# Designing a minibinder against OsmY

The target is the osmotically-inducible protein OsmY from an unclassified Rhizobium, possibly a single domain of it.

Target sequence: MPVRERHLQLVHSRPANAADLESEVSASLHRAGDIDATYIFVSAHEGDVTLAGWVPLYTQIERAADVAWGVGGVRHVLNELSCSL

The site includes an extended stretch near the N-terminus, around L8 and L10, and a sheet face around F41 and A52, bordered by the loop residues Y39 and W54.

Starting design, 94 residues: SVITEEELERLFREFLEVAKNAKSKEEALREAEKVFERFVKEHGFSEEEARELKEIMIRQRGRTLYYFYKSIKDEEKARELLRLLVEVLPELLQ

All structures and binding outcomes here are computed, not measured. Each candidate carries mutations in the binder and is compared with the parent sequence, the best design up to that point.

## The sheet face and the target's N-terminus

What does L65Q + Y66Q + R83Y, in helices 3 and 4, do to the starting design?

Prediction: The candidate binds much more weakly. In the parent, L65 and Y66 rest on target F41, with Y66 also covering S43, T50 and A52, while R83 lies against target Y39. No reliable complex emerges. Polar glutamines may cover this largely nonpolar patch poorly.

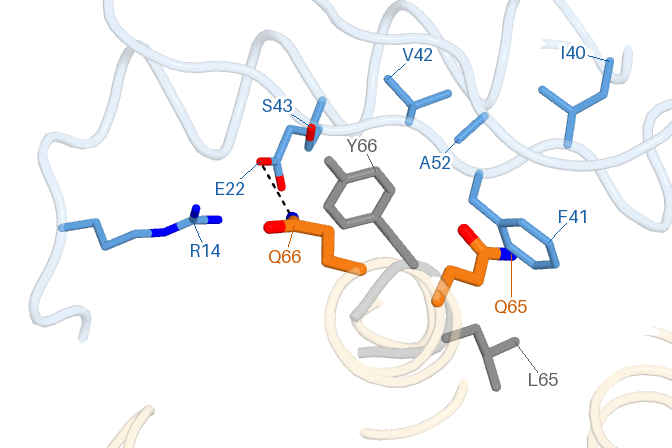
Y66Q and L65Q near target F41, S43 and A52, with old side chains gray, new ones orange and target residues blue. Throughout, dashed lines are the polar contacts of just the one model drawn; the text follows the consensus of the predictions, so the two can differ.

How about L8F + L65K?

Prediction: Binding is greatly weakened, and the binder's placement becomes uncertain. Binder L8, in helix 1, originally touches target L10. Phenylalanine may crowd that spot, and lysine at 65 would put a charge where leucine meets target F41.

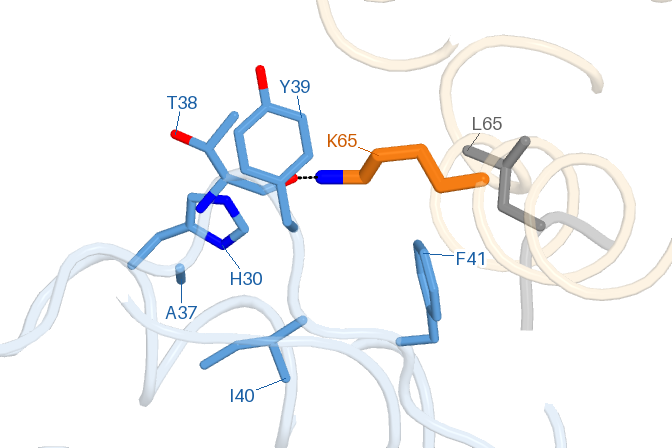
L65K with target Y39, I40 and F41.

What follows from E48R + E49R + R83L?

Prediction: Much weaker binding, with no dependable pose. Arginine at 48, in helix 3, could relieve the repulsion between E48 and target E5, but E49 lies against target R6, so reversing its charge plausibly creates a new conflict. Leucine also replaces the long arginine beside target Y39.

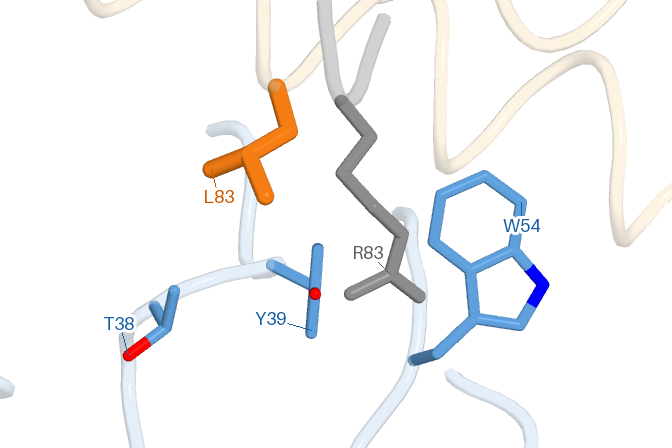
R83L with target T38, Y39 and W54.

Suppose the change is V2F + E52W?

Prediction: This pair sharply weakens binding. V2, on the binder's strand, touches target V11; E52, in helix 3, hydrogen-bonds to target H7 and the backbone of target L8. The new arrangement is unresolved, but tryptophan cannot accept hydrogen bonds as glutamate does.

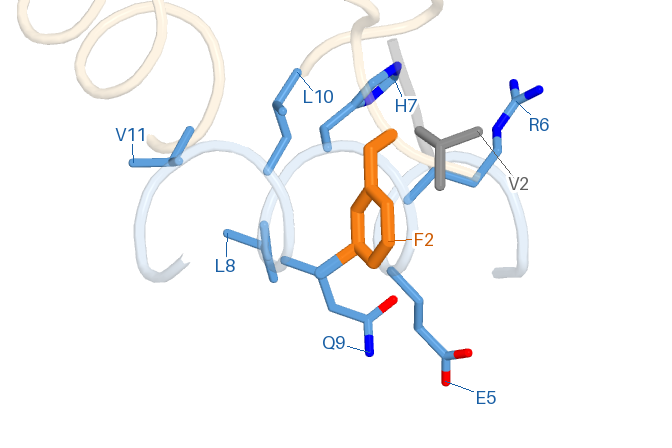
V2F with target Q9, L10 and V11.

How does E49W + Q60P + R79L fare?

Prediction: It binds far more weakly and finds no convincing position. Parent E49 contacts target R6 and L8, and Q60 contacts target L10. R79 lies on target W54 and hydrogen-bonds to S82, a bond leucine's side chain cannot make. Proline may also disrupt helix 3.

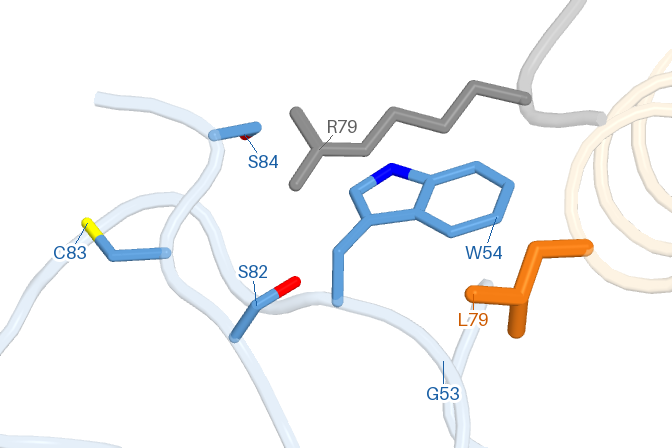
R79L near target W54, S82 and S84, with the variant laid onto the earlier design's pose.

What about E5F + R79P, at opposite ends of the binder?

Prediction: A large loss of binding strength, with the docking left uncertain. Phenylalanine cannot keep the side-chain hydrogen bonding available to binder E5 beside target H12. Proline lacks arginine's reach toward target W54 and S82, and could distort helix 4.

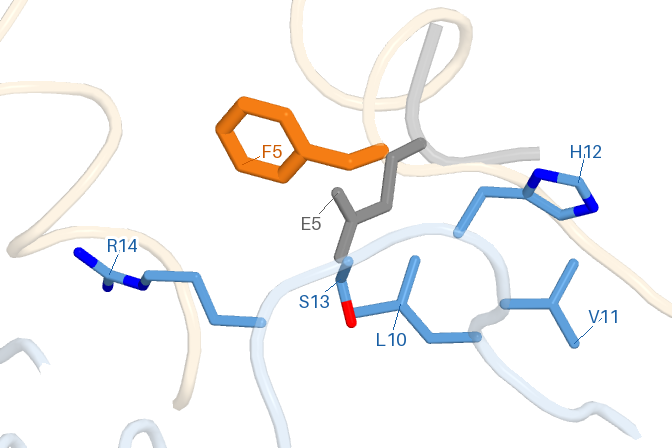
E5F with target L10, V11 and H12.

Next, what does L8A + E48K do?

Prediction: The binder holds much more weakly, without a credible pose. Lysine should complement target E5 better than E48 does, but alanine shortens the side chain touching target L10. Lost packing may outweigh the charge change, though neither is tested alone.

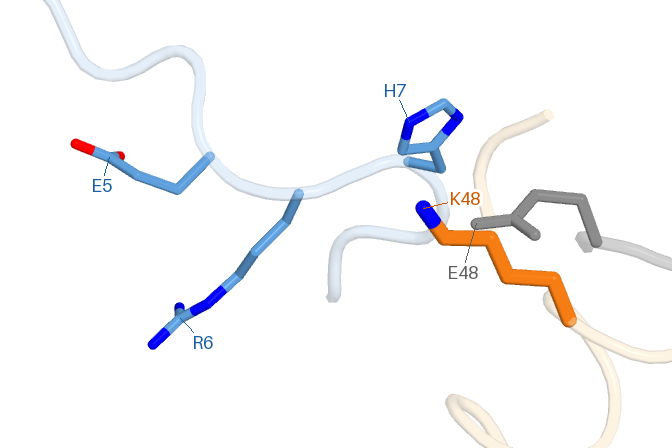
E48K with target E5, R6 and H7.

Where does S1A + E5K + F45V lead?

Prediction: To far weaker binding and no well-defined complex. Binder S1 bonds to target H7 and Q9 through its backbone, which alanine could preserve. Likelier costs are reversing the charge beside target H12 and shrinking F45, a loop residue resting on target L8.

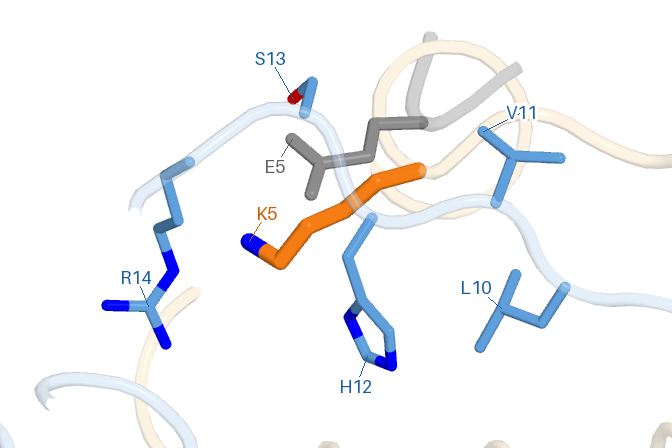
E5K with target V11, H12 and R14.

And F45L + L82F, which trades leucine and phenylalanine?

Prediction: Binding weakens greatly. Parent F45 meets target L8, and L82, in helix 4, meets target F41. Both replacements are hydrophobic, so shape may be the issue, but there is no trustworthy pose to confirm it.

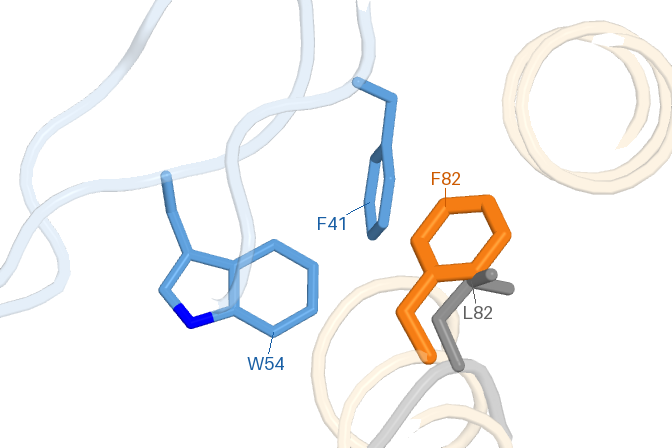
L82F near target F41 and W54, with the variant laid onto the earlier design's pose.

## Helices 3 and 4

What is the effect of E48Q + G62N + R83K?

Prediction: The candidate binds more tightly. Neutral Q48 removes the like-charge pairing with target E5, rests against that residue and hydrogen-bonds to target H7. K83 keeps arginine's contact with target Y39 and adds W54. Position 62 only grazes the target before and after.

Binder E5 loses its hydrogen bond to target H12, and binder R63 leaves target E22. Charge relief and broader aromatic contact plausibly outweigh these losses, though the credit cannot be divided. This becomes the parent sequence.

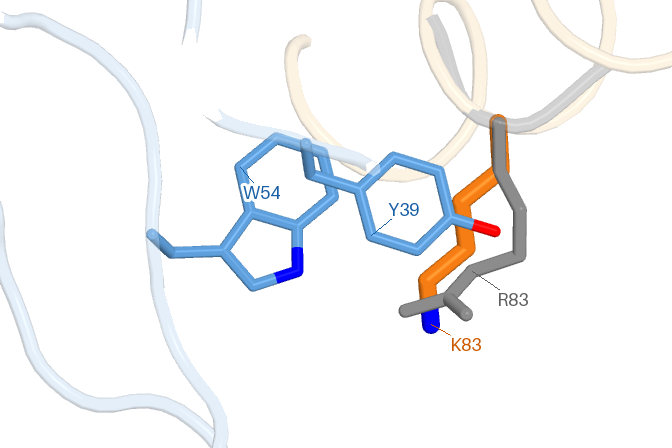
R83K with target Y39 and W54.

On this parent, what does Y66Q + R79Y + V86I do?

Prediction: It weakens binding substantially, and no firm pose remains. Y66 again gives up its ring over target F41 and A52. R79, here hydrogen-bonded to target S84, becomes less flexible, while V86 grows beside target Y39 and F41. Y66Q recurs in a poor candidate, but never alone.

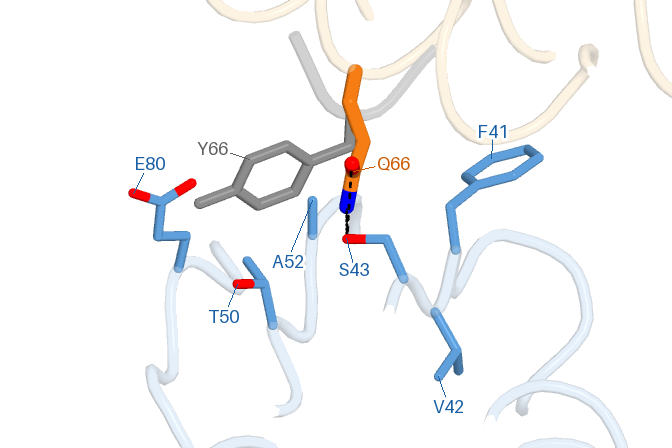
Y66Q with target F41, S43, T50 and A52.

How does Q48M + E52Q + Y69Q, all in helix 3, compare?

Prediction: Binding is much weaker. M48 still touches target E5 but loses the hydrogen bond to H7, whereas Q52 preserves glutamate's contacts. Q69 reaches target F41 and W54 but no longer covers A52 and G53, small residues that presumably leave room for a ring. New contacts from binder E5 to target S13 and binder N62 to target F41 apparently fail to compensate.

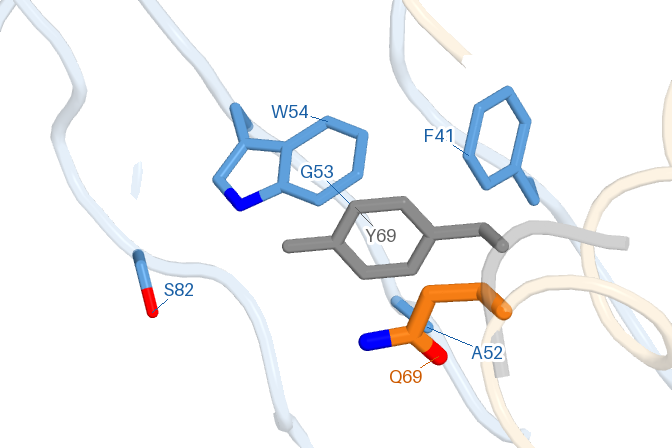
Y69Q with target F41, A52, G53 and W54.

What comes of Q60E + L82M?

Prediction: These mutations strengthen binding. E60 keeps glutamine's contact with target L10 and adds a salt bridge to target R14. That arginine also sits near binder R63, so an acid may ease their repulsion. Flexible M82 touches target F41 and W54, as leucine does.

Binder R59 gains contact with target A19, while binder R79 loses its bond to target S84. The salt bridge is an appealing explanation, though it is not isolated. Both mutations join the parent sequence.

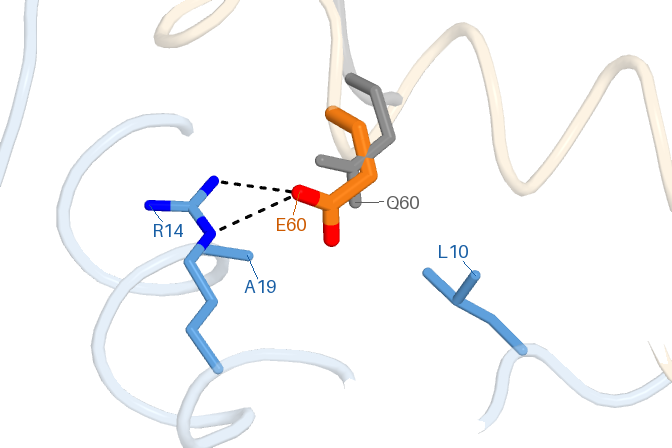
Q60E with target L10, R14 and A19.

## The binder's strand and the helices

What happens with I3L + E52D + Y66S?

Prediction: This candidate binds more weakly. L3 keeps isoleucine's packing on target L8 and L10 and its backbone pairing. D52 retains glutamate's hydrogen bonds and also touches target L8. Small S66, however, scarcely reaches the sheet that tyrosine covers.

Despite some new contacts nearby, binder Y69 loses target F41, binder E5 loses its backbone bond to target V11, and Q48 loses its bond to target H7. Both regions appear to loosen.

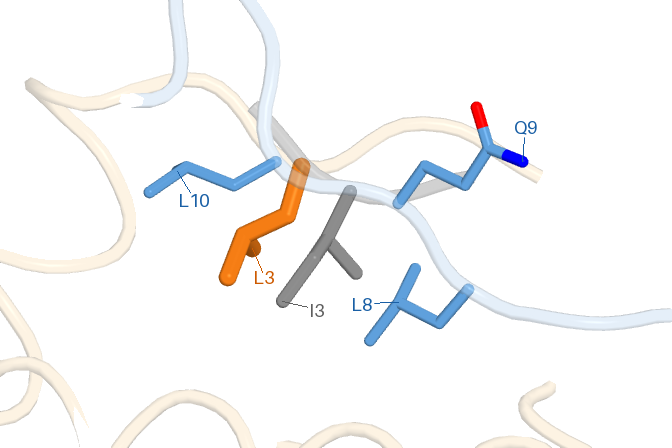
I3L with target L8, Q9 and L10.

And I3L + A19V + E52D?

Prediction: Binding weakens by a wide margin. L3 and D52 behave as before, and the same bonds to target V11 and H7 disappear, suggesting that the shared mutations disturb this region. Binder position 19, in helix 1, has no lasting target contact as either residue. The contacts do not explain why this loss is larger.

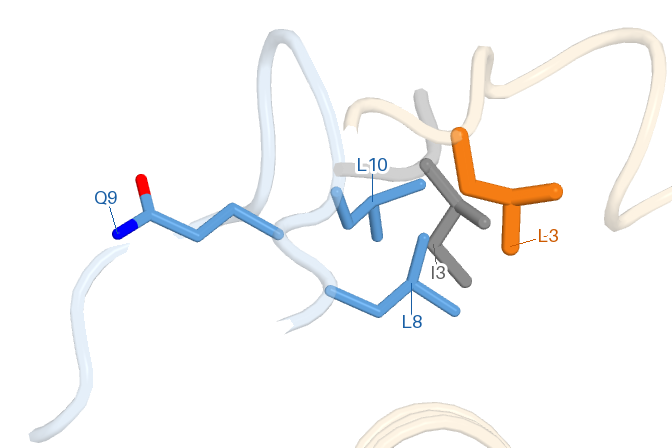
I3L beside the target strand at L8, Q9 and L10.

What should we expect from Q48K + Y66P + M82L?

Prediction: Far weaker binding, with no reliable placement. Lysine replaces the glutamine bonded to target H7, and leucine returns beside target F41 and W54, where earlier parents accommodate it. Proline is the likeliest cause, since it removes the ring over the target's sheet and may kink helix 3.

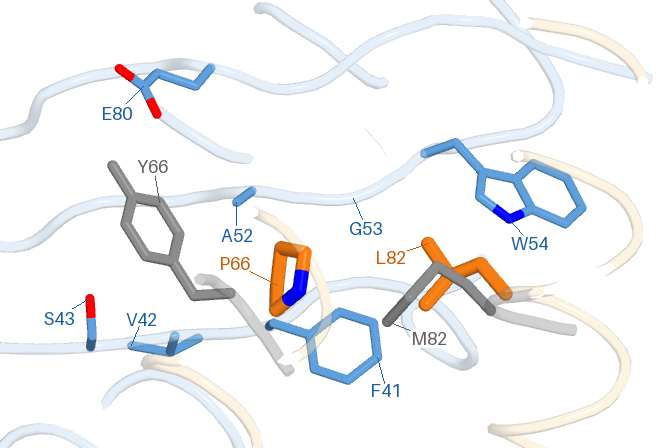
Y66P and M82L with target F41, S43, A52 and W54.

How does helix 3 respond to E49I + L53Y?

Prediction: The candidate binds much more weakly, and its pose is uncertain. Parent E49 forms a salt bridge with target R6, which isoleucine cannot make. Tyrosine may be too bulky where L53 meets target L8.

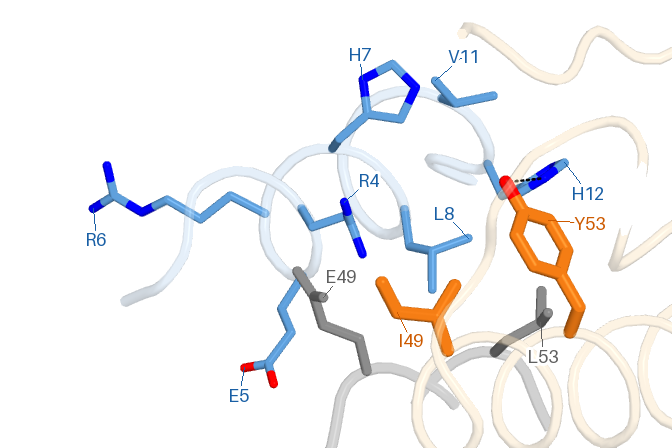
E49I and L53Y with target R6, H7 and L8.

## What this target wants

The best design carries E48Q + Q60E + G62N + L82M + R83K. It is predicted to bind much more tightly than the start, with a confidently modelled interface.

Final sequence: SVITEEELERLFREFLEVAKNAKSKEEALREAEKVFERFVKEHGFSEQEARELKEIMIRERNRTLYYFYKSIKDEEKARELMKLLVEVLPELLQ

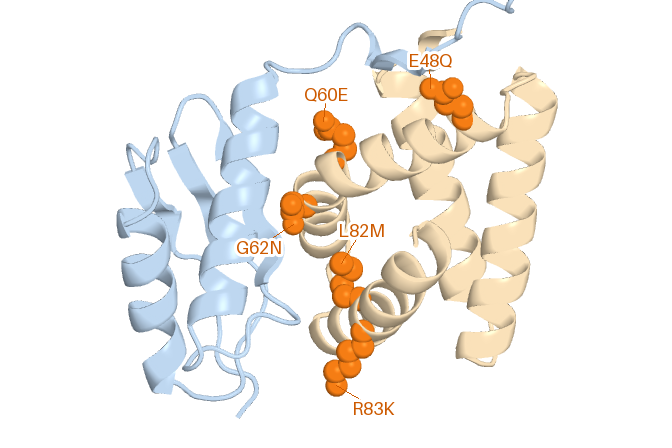
The final complex, with the target pale blue, the binder pale orange and side chains that differ from the start as orange spheres.

Because mutations always come in groups, individual preferences are inferences. At the target's N-terminus, the predictions favor backbone pairing through binder S1, I3 and E5, with binder I3, L8, F45, L53 and I56 surrounding the target's two leucines. On the sheet, they favor tyrosines at binder 66 and 69, supported by L65, M82 and V86 around target F41, and long basic side chains at binder 79 and 83 beside target W54.

Around these patches, the favored polar residues match their neighbors: binder E49 with target R6, E60 with target R14, K70 with target E80, and Q48 and E52 with target H7. The predictions argue against helical prolines, small or polar replacements for the tyrosines and L65, and reshaping the hydrophobic cluster, where even conservative swaps appear in candidates expected to bind more weakly.